The target is PTS EIIB type-2 domain-containing protein.

Target sequence: MKQKLIVACGSGVATSQTIASKIASQFEDDGIDFVVEAVDYKSIQNELPSAGIYVYVAQPDEAVLAKADELGIKVFPGIPFLTGMGMAEVYQEIVTVINERG

Starting nanobody: EVQLVESGGRLVRTGGSLRLSCAASGFNINEFIYGWFRQAPGKEREVVAAIFPDEGGLWHADFVKGRFTISRDNAKNTVYLQMNSLKPEDTAVYYCAALEHGKDRPPSVKDYWGQGTQVTVSS

Computed backbone of the complex, before any changes:
Amino acid sequence: MKQKLIVACGSGVATSQTIASKIASQFEDDGIDFVVEAVDYKSIQNELPSAGIYVYVAQPDEAVLAKADELGIKVFPGIPFLTGMGMAEVYQEIVTVINERG
Amino acid sequence: EVQLVESGGRLVRTGGSLRLSCAASGFNINEFIYGWFRQAPGKEREVVAAIFPDEGGLWHADFVKGRFTISRDNAKNTVYLQMNSLKPEDTAVYYCAALEHGKDRPPSVKDYWGQGTQVTVSS
């Protein structure tokens, strides 16, 4: 898997940057060397080929999900990182995927 | 002063439909991330759906995907949760919340909360 996690949101990059910062901070605390980048959803089709993990915020289009599946990109919800509810569970799933593919 | 008032919770049979409303006052709903949350007896509160400002789209949790739809009516300053194909597992108190949206700090889910509305799904 590519060692890059992208976060994308349709309301611009501000929400994505907040979520990306939370994930990156937790990776640093856990000693995980994995690139975290916030991107604009309008660029998502161009950004997917460079990623191993895609964290969505607003519901992505079916075409985007189909492309992620075709490319072997693992997809996770980003809202738990924004709200704090269910964050640990989603984060642990991400870490598990990184470790299994590592 | 910001207030959120949920309504529409009631008893419904499995497979039924229900529409929840969250009326907001004291602010423009298009300036916040809006969320529907639920808490079943003995369980932790969980996020169900969210709607983003500035045409930023929608999000639905996987356990309700295809069954529930969040929407808003800016003219009525109201957010909705349309609930279809209801299951007994959907029984919970449903809350709406307005989440702070900003570049410089993370949103807080506890800034503005409604009092909740009870949804009960019978077999």

Every structure and outcome here reflects a computational prediction of the interface rather than a laboratory measurement.

## Candidate 1

The binder's Ile33, in CDR1, grazes target Thr15 and Leu82, while its Trp59, in CDR2, lies against target Tyr56 and Ile79. What does Ile33Arg/Trp59Leu do?

Computed binding goes down, and the starting design stays. No reliable binding position emerges. Burying a charge or shrinking an aromatic contact could each be responsible.

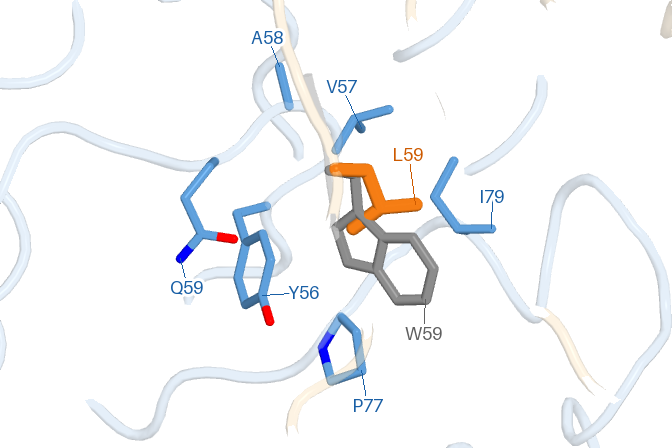
Trp59Leu, overlaid on the earlier pose near target Tyr56 and Ile79, with the old side chain gray, the new one orange and target residues blue. Dashes in these pictures mark polar contacts in a single prediction; the text goes by what most predictions agree on, which may be fewer bonds.

## Candidate 2

In CDR2, Phe52 touches target Cys9, Val57, Ala58 and Ile79. How does Phe52Met compare with the start?

Predicted affinity is higher, making this the best design so far. Met52 touches only Val57 and Ile79 of that group, and binder Ala50 now reaches target Ile79. A flexible chain may fit here more easily than a rigid ring.

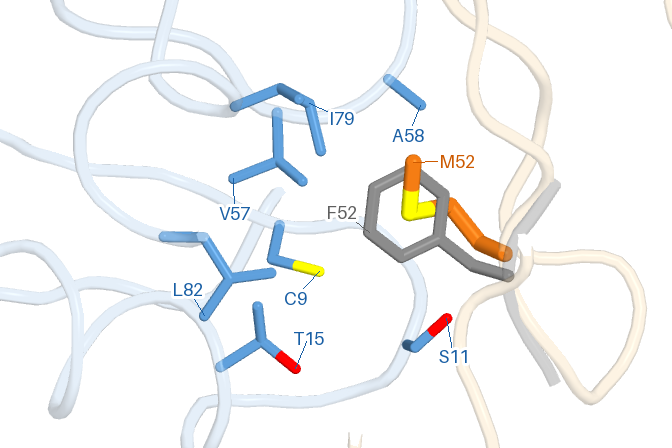
Phe52Met among target Cys9, Val57, Ala58 and Ile79.

## Candidate 3

Gly56 in CDR2 skims target Gly10, Ser11 and Ala58, and binder Trp59 now rests on target Tyr56, Pro77 and Ile79. What follows from Gly56Ser/Trp59Phe?

Computed binding goes down sharply, so neither substitution is kept. The binder's placement is uncertain. Phenylalanine may cover too little of the hydrophobic patch, or serine may crowd the loop.

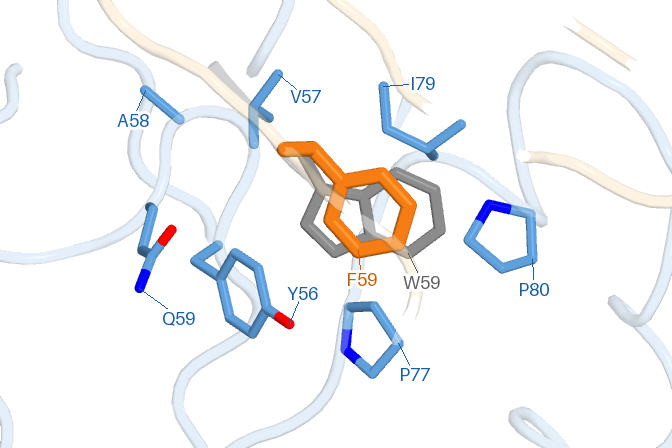
Trp59Phe beside target Tyr56, Pro77 and Ile79.

## Candidate 4

Ala50Val/Gly56Arg enlarges two CDR2 residues: Ala50, which meets target Ile79, and Gly56, which brushes target Gly10, Ser11 and Ala58. Which way does the prediction move?

Predicted affinity is lower, and the pair is dropped. There is no dependable structure to inspect, though either larger side chain might lack room.

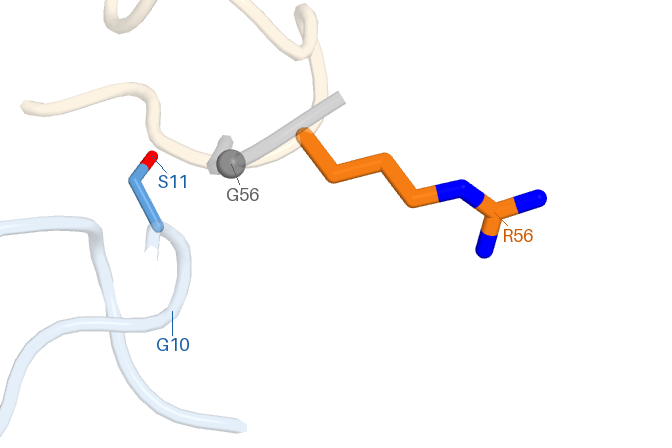
Gly56Arg, overlaid on the earlier pose near target Gly10 and Ser11.

## Candidate 5

What happens with Trp59Val alone, which replaces the binder's ring against target Tyr56, Pro77 and Ile79?

Predicted affinity is far lower, so Trp59 stays. The complex cannot be modelled with confidence, but this substitution isolates the position. A short branched chain probably cannot span the surface that tryptophan covers.

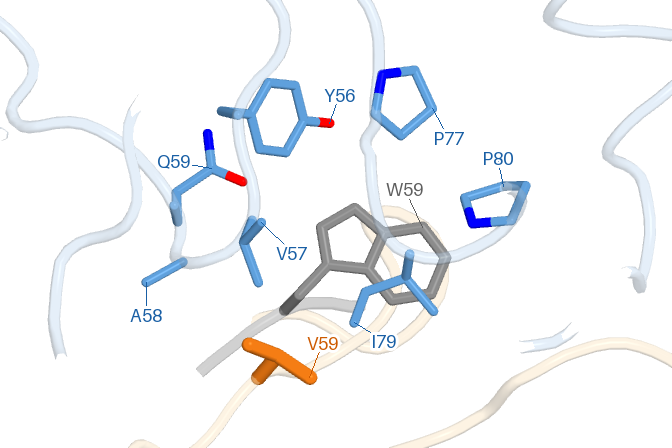
Trp59Val facing target Tyr56, Pro77 and Ile79.

## Candidate 6

In CDR2, Pro53 makes a backbone hydrogen bond to target Ser11, and Gly56 lightly touches target Gly10, Ser11 and Ala58. How does Pro53Phe/Gly56Tyr fare?

Computed binding goes down, and both substitutions are discarded. With the binding position unresolved, one possibility is that replacing proline and glycine with bulky rings distorts the loop.

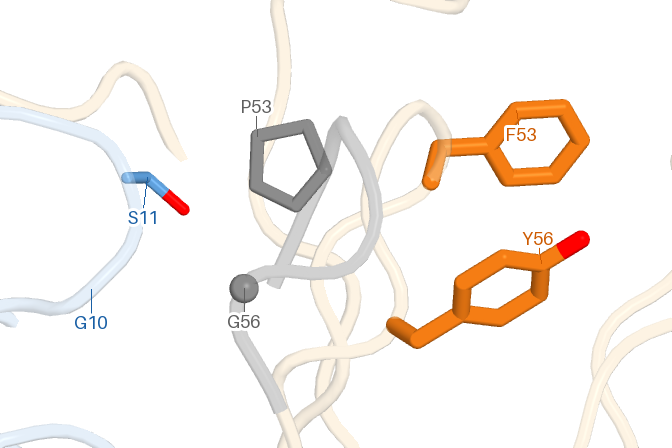
Pro53Phe/Gly56Tyr, overlaid on the earlier pose near target Gly10 and Ser11.

## Candidate 7

Further along CDR2, Gly57 grazes target Ala58, and the backbone of Leu58 hydrogen-bonds to that of target Gln59. What is the effect of Gly57Val/Leu58Ile?

The result is lower predicted affinity, leaving the best design so far unchanged. The new contacts cannot be trusted. Both replacements branch close to the backbone, which might strain the pairing with target Gln59.

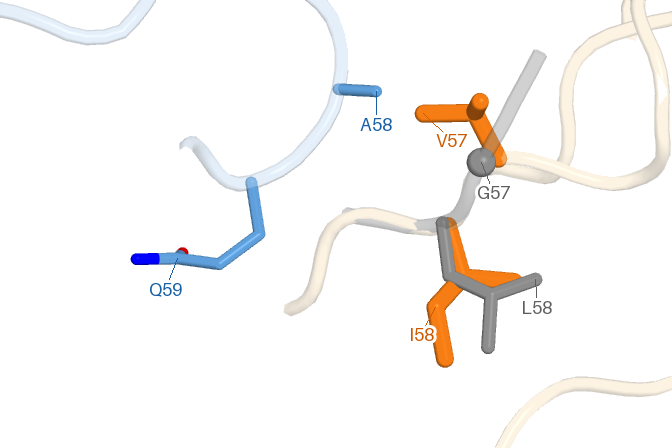
Gly57Val/Leu58Ile, overlaid on the earlier pose near target Ala58 and Gln59.

## Candidate 8

What if only binder Leu58, the backbone partner of target Gln59, changes, through Leu58Thr?

Computed binding goes up, and Thr58 is carried forward with Met52. The backbone bond survives, while binder Met52 loses target Ile79 and binder Pro53 loses its bond to target Ser11. These contacts do not explain the gain; a smaller, polar side chain may suit a position facing solvent.

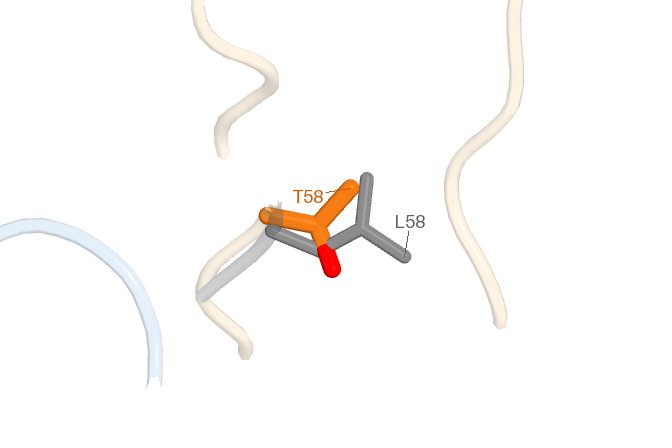
Leu58Thr, with no target residue close enough to be drawn.

## Candidate 9

Pro107, in CDR3, sits against the target's helical residues Thr18 and Leu82. What does Pro107His do?

Predicted affinity is about the same, so the substitution is not adopted. His107 finds no lasting partner, while binder Ile33 gains contact with target Thr15. The loss and gain may offset each other.

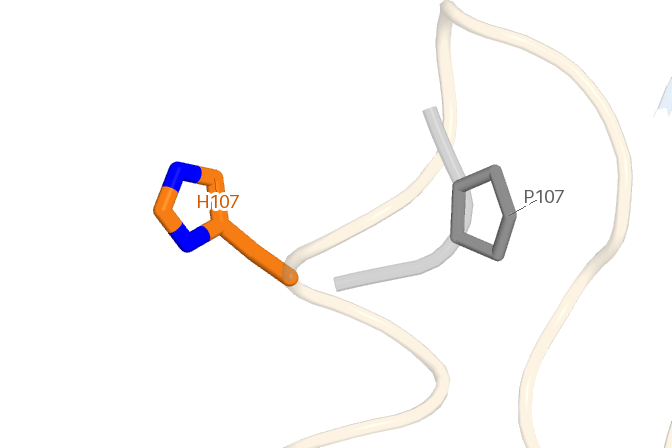
Pro107His, with the old binder overlaid on the new pose and no target residue near enough to draw.

## Candidate 10

His101Leu/Pro107His replaces that proline at target Thr18 and Leu82 together with CDR3's His101, which hydrogen-bonds to target Thr15. How does the combination fare?

Computed binding goes up, and both substitutions are kept. Leu101 rests on target Thr15, and His107 lies along target Gln17, Thr18 and Ser21. Binder Pro53 regains its bond to target Ser11, while framework Val47 loses target Ile79. Since Pro107His alone is neutral, leucine appears to make the difference, perhaps through nonpolar packing that also repositions His107.

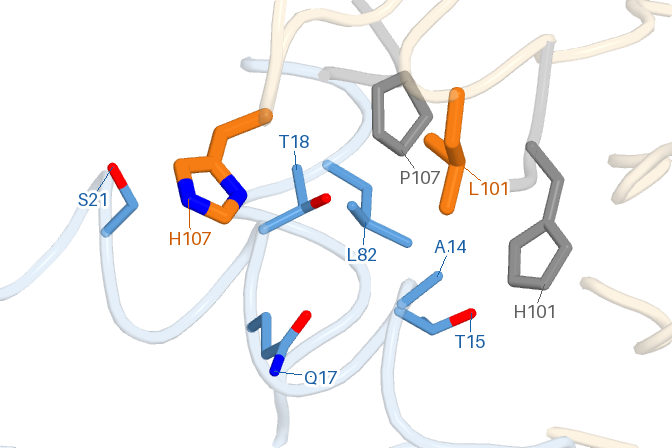
His101Leu/Pro107His near target Thr15, Gln17, Thr18 and Ser21, with the old binder overlaid on the new pose.

## Candidate 11

Binder Met52 now leans on target Val57. What comes of Met52Tyr?

Predicted affinity is much lower, and methionine stays. Tyr52 touches target Thr15, Val57 and Ala58 and hydrogen-bonds to the Val57 backbone. However, binder Ala50 loses target Ile79, binder Trp59 loses target Pro77, and the bond to target Ser11 passes from binder Pro53 to Asp54. As with phenylalanine, a ring here seems to make its own contacts at its neighbours' expense.

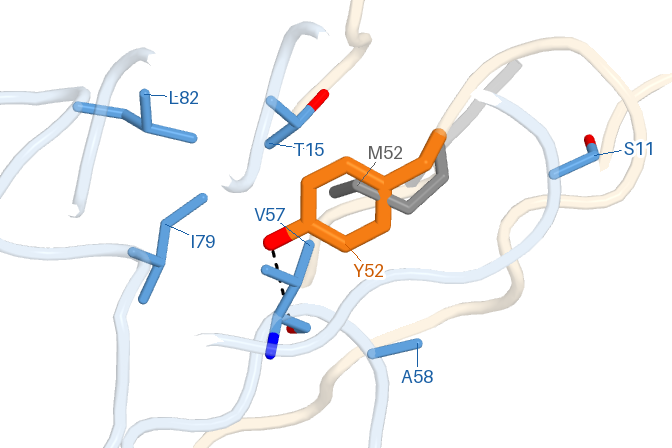
Met52Tyr beside target Thr15, Val57 and Ala58.

## Candidate 12

Binder Gly57 skims target Ala58, and binder Leu101 meets target Thr15. Where does Gly57His/Leu101Val lead?

Computed binding goes down, so the pair is set aside. His57 still only skims target Ala58, Val101 shifts to target Ala14 and Thr18, and binder Pro53 loses its bond to target Ser11. Either valine's shorter reach or the loss of glycine's flexibility could be the cause.

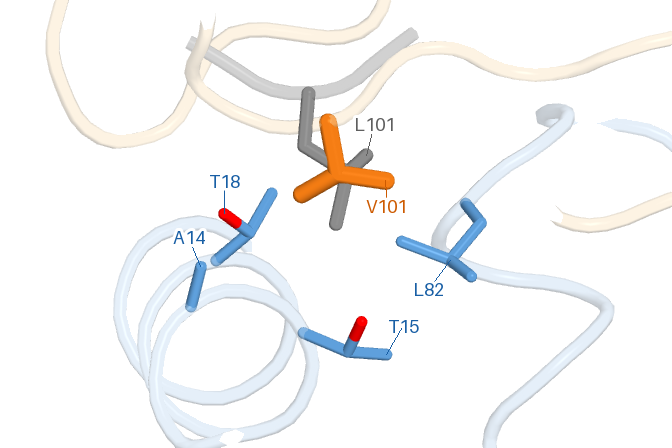
Leu101Val near target Ala14, Thr15 and Thr18.

## Candidate 13

Val109, in CDR3, makes only glancing contact with target Thr18, Lys22 and Leu82. What does Val109Ser change?

Computed binding goes down steeply, and valine is retained. Ser109 has no stable target contact, and binder His107 loses target Gln17 and Ser21, although binder Ile33 and Val47 gain target Thr15 and Ile79, respectively. Valine's nonpolar bulk may help hold CDR3 in shape.

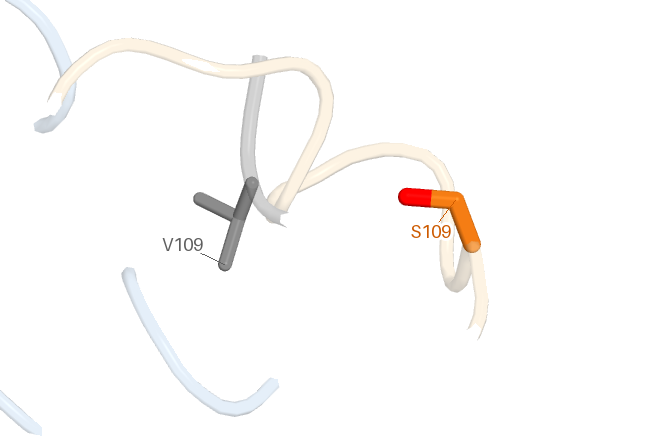
Val109Ser, with the old binder overlaid on the new pose and no target residue within drawing range.

## Candidate 14

Binder Gly56 brushes target Ser11 and Ala58, while binder Leu101 lies on target Thr15. How does Gly56Asn/Leu101Phe compare?

Its predicted affinity is far lower, and neither substitution is kept. Asn56 makes no consistent contact, Phe101 moves to target Leu82, and binder Pro53's bond to target Ser11 disappears. The ring may be too large, but every candidate replacing Gly56 has also lost ground, so the blame cannot be assigned.

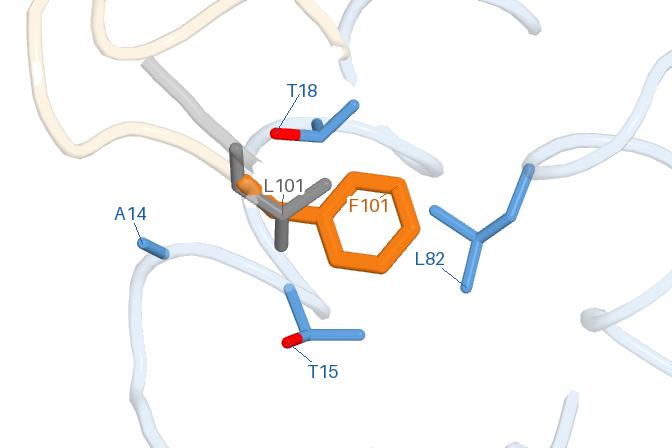
Leu101Phe near target Thr15 and Leu82.

## Candidate 15

Leu101Val/Val109Leu swaps two CDR3 side chains, the first touching target Thr15 and the second grazing target Thr18, Lys22 and Leu82. What results?

Predicted affinity is lower, and the swap is dropped. Val101 touches target Ala14 and Thr15, and Leu109 reaches target Thr83. Binder Ile33, Val47 and Leu99 gain target Thr15, Ile79 and Leu82, respectively. Yet binder His107 loses target Gln17, Thr18 and Ser21, which may outweigh those gains.

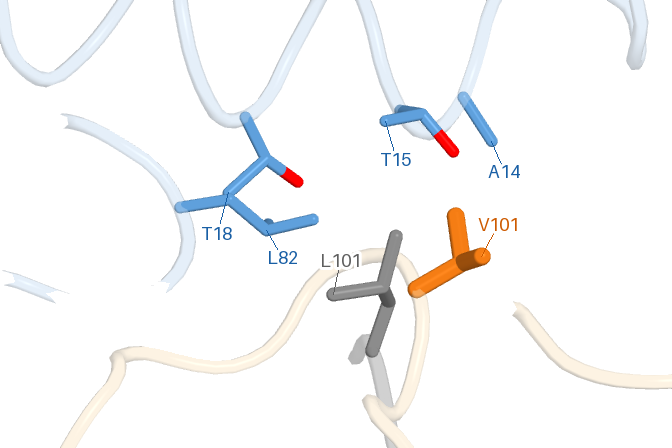
Leu101Val beside target Ala14 and Thr15.

## Candidate 16

In CDR3, Leu101 contacts target Thr15, while Asp111 has no regular partner on the target. What does Leu101Ile/Asp111Phe do?

Computed binding goes up, and both substitutions join the best design so far. Ile101 touches target Ala14 and Leu82, and Phe111 rests on target Thr83. Binder Leu99 and Val109 also settle against target Leu82, and binder Val47 regains target Ile79. A broader hydrophobic cluster is a plausible reason, though neither substitution is tested alone.

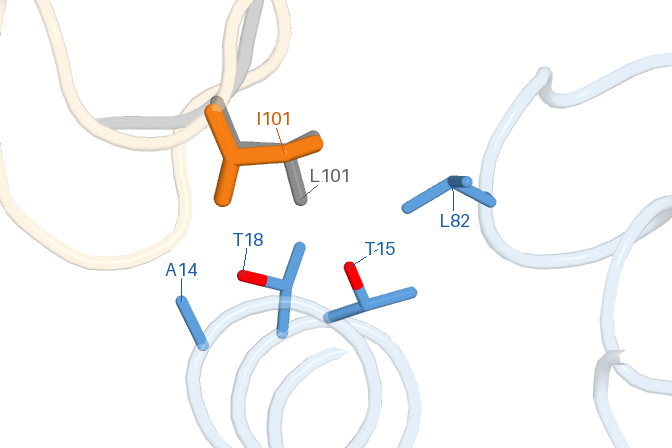
Leu101Ile near target Ala14 and Leu82.

## Candidate 17

Binder His107 lies along target Gln17, Thr18 and Ser21. How does His107Phe fare?

Computed binding is essentially unchanged, so histidine stays. Phe107 keeps target Gln17 and Thr18 but not Ser21. This suggests that a flat ring against the helix matters more than histidine's polarity.

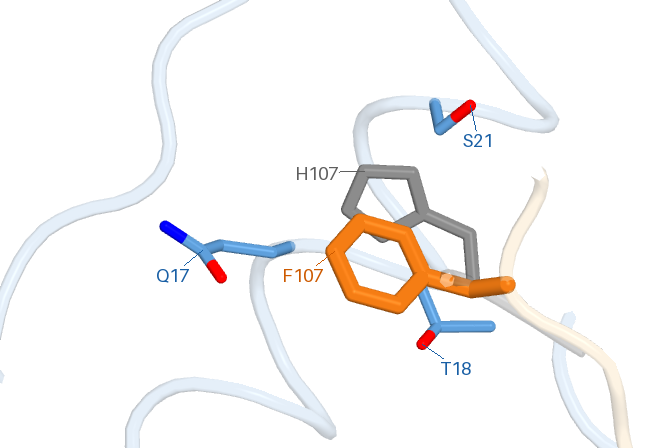
His107Phe beside target Gln17, Thr18 and Ser21.

## Candidate 18

Ile33 in CDR1 touches target Thr15, and Leu99 in CDR3 touches target Leu82. What follows from Ile33Leu/Leu99His?

Predicted affinity is much lower, and the pair is rejected. No trustworthy arrangement of the complex emerges. Polar histidine may disrupt the cluster around target Leu82, although the altered shape at binder position 33 could also contribute.

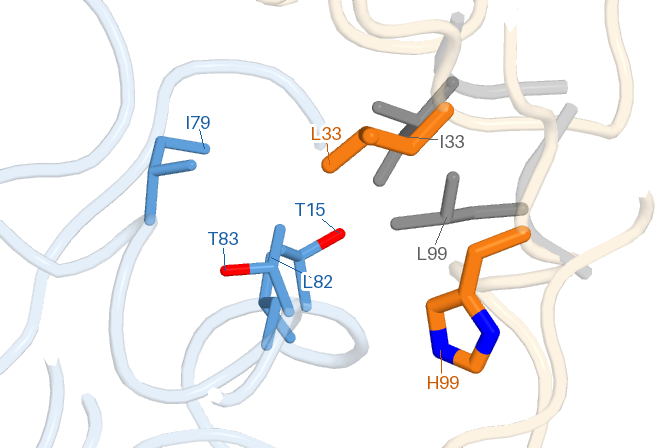
Ile33Leu/Leu99His near target Thr15, Ile79, Leu82 and Thr83.

## What the predictions favor

The best design overall is candidate 16, carrying Phe52Met/Leu58Thr/His101Ile/Pro107His/Asp111Phe. Its predicted affinity is far higher than the start's, and its interface is modelled with confidence.

Final sequence: EVQLVESGGRLVRTGGSLRLSCAASGFNINEFIYGWFRQAPGKEREVVAAIMPDEGGTWHADFVKGRFTISRDNAKNTVYLQMNSLKPEDTAVYYCAALEIGKDRPHSVKFYWGQGTQVTVSS

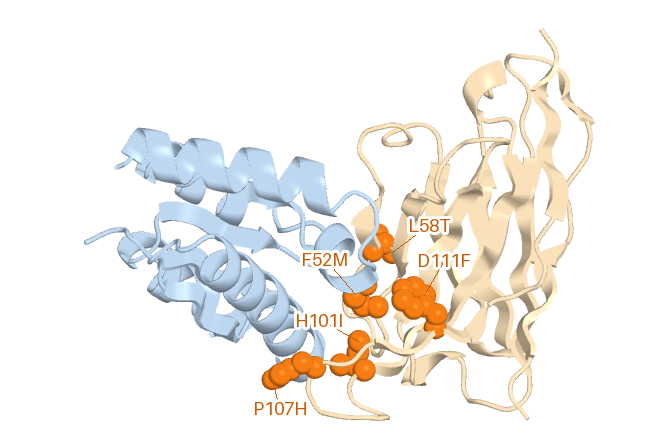
The whole final complex, with the target pale blue, the binder pale orange and side chains that differ from the start as orange spheres.

The predictions favor broad nonpolar coverage of the target from Pro77 to Met85. The binder's Trp59 spans target Tyr56, Pro77, Ile79 and Pro80, with binder Val47 and Ala50 also on Ile79. The aliphatic CDR3 residues Leu99, Ile101 and Val109 gather at target Leu82. Binder Phe111 and Phe37 meet target Thr83, while framework Phe37, Arg45 and Trp113 meet target Met85.

Elsewhere, they favor flexible methionine at binder position 52 against target Val57, threonine at 58 with its backbone paired to target Gln59, and Ile33 retained against target Thr15. Either histidine or phenylalanine serves at binder position 107, along target Gln17 and Thr18.

In the binder, the predictions argue against shrinking Trp59, placing an aromatic ring at 52 or putting serine at 109. Keeping Pro53, Gly56 and Gly57 also looks prudent, although they are only ever replaced alongside another residue. Added contacts at one position do not ensure higher predicted affinity when others are lost nearby.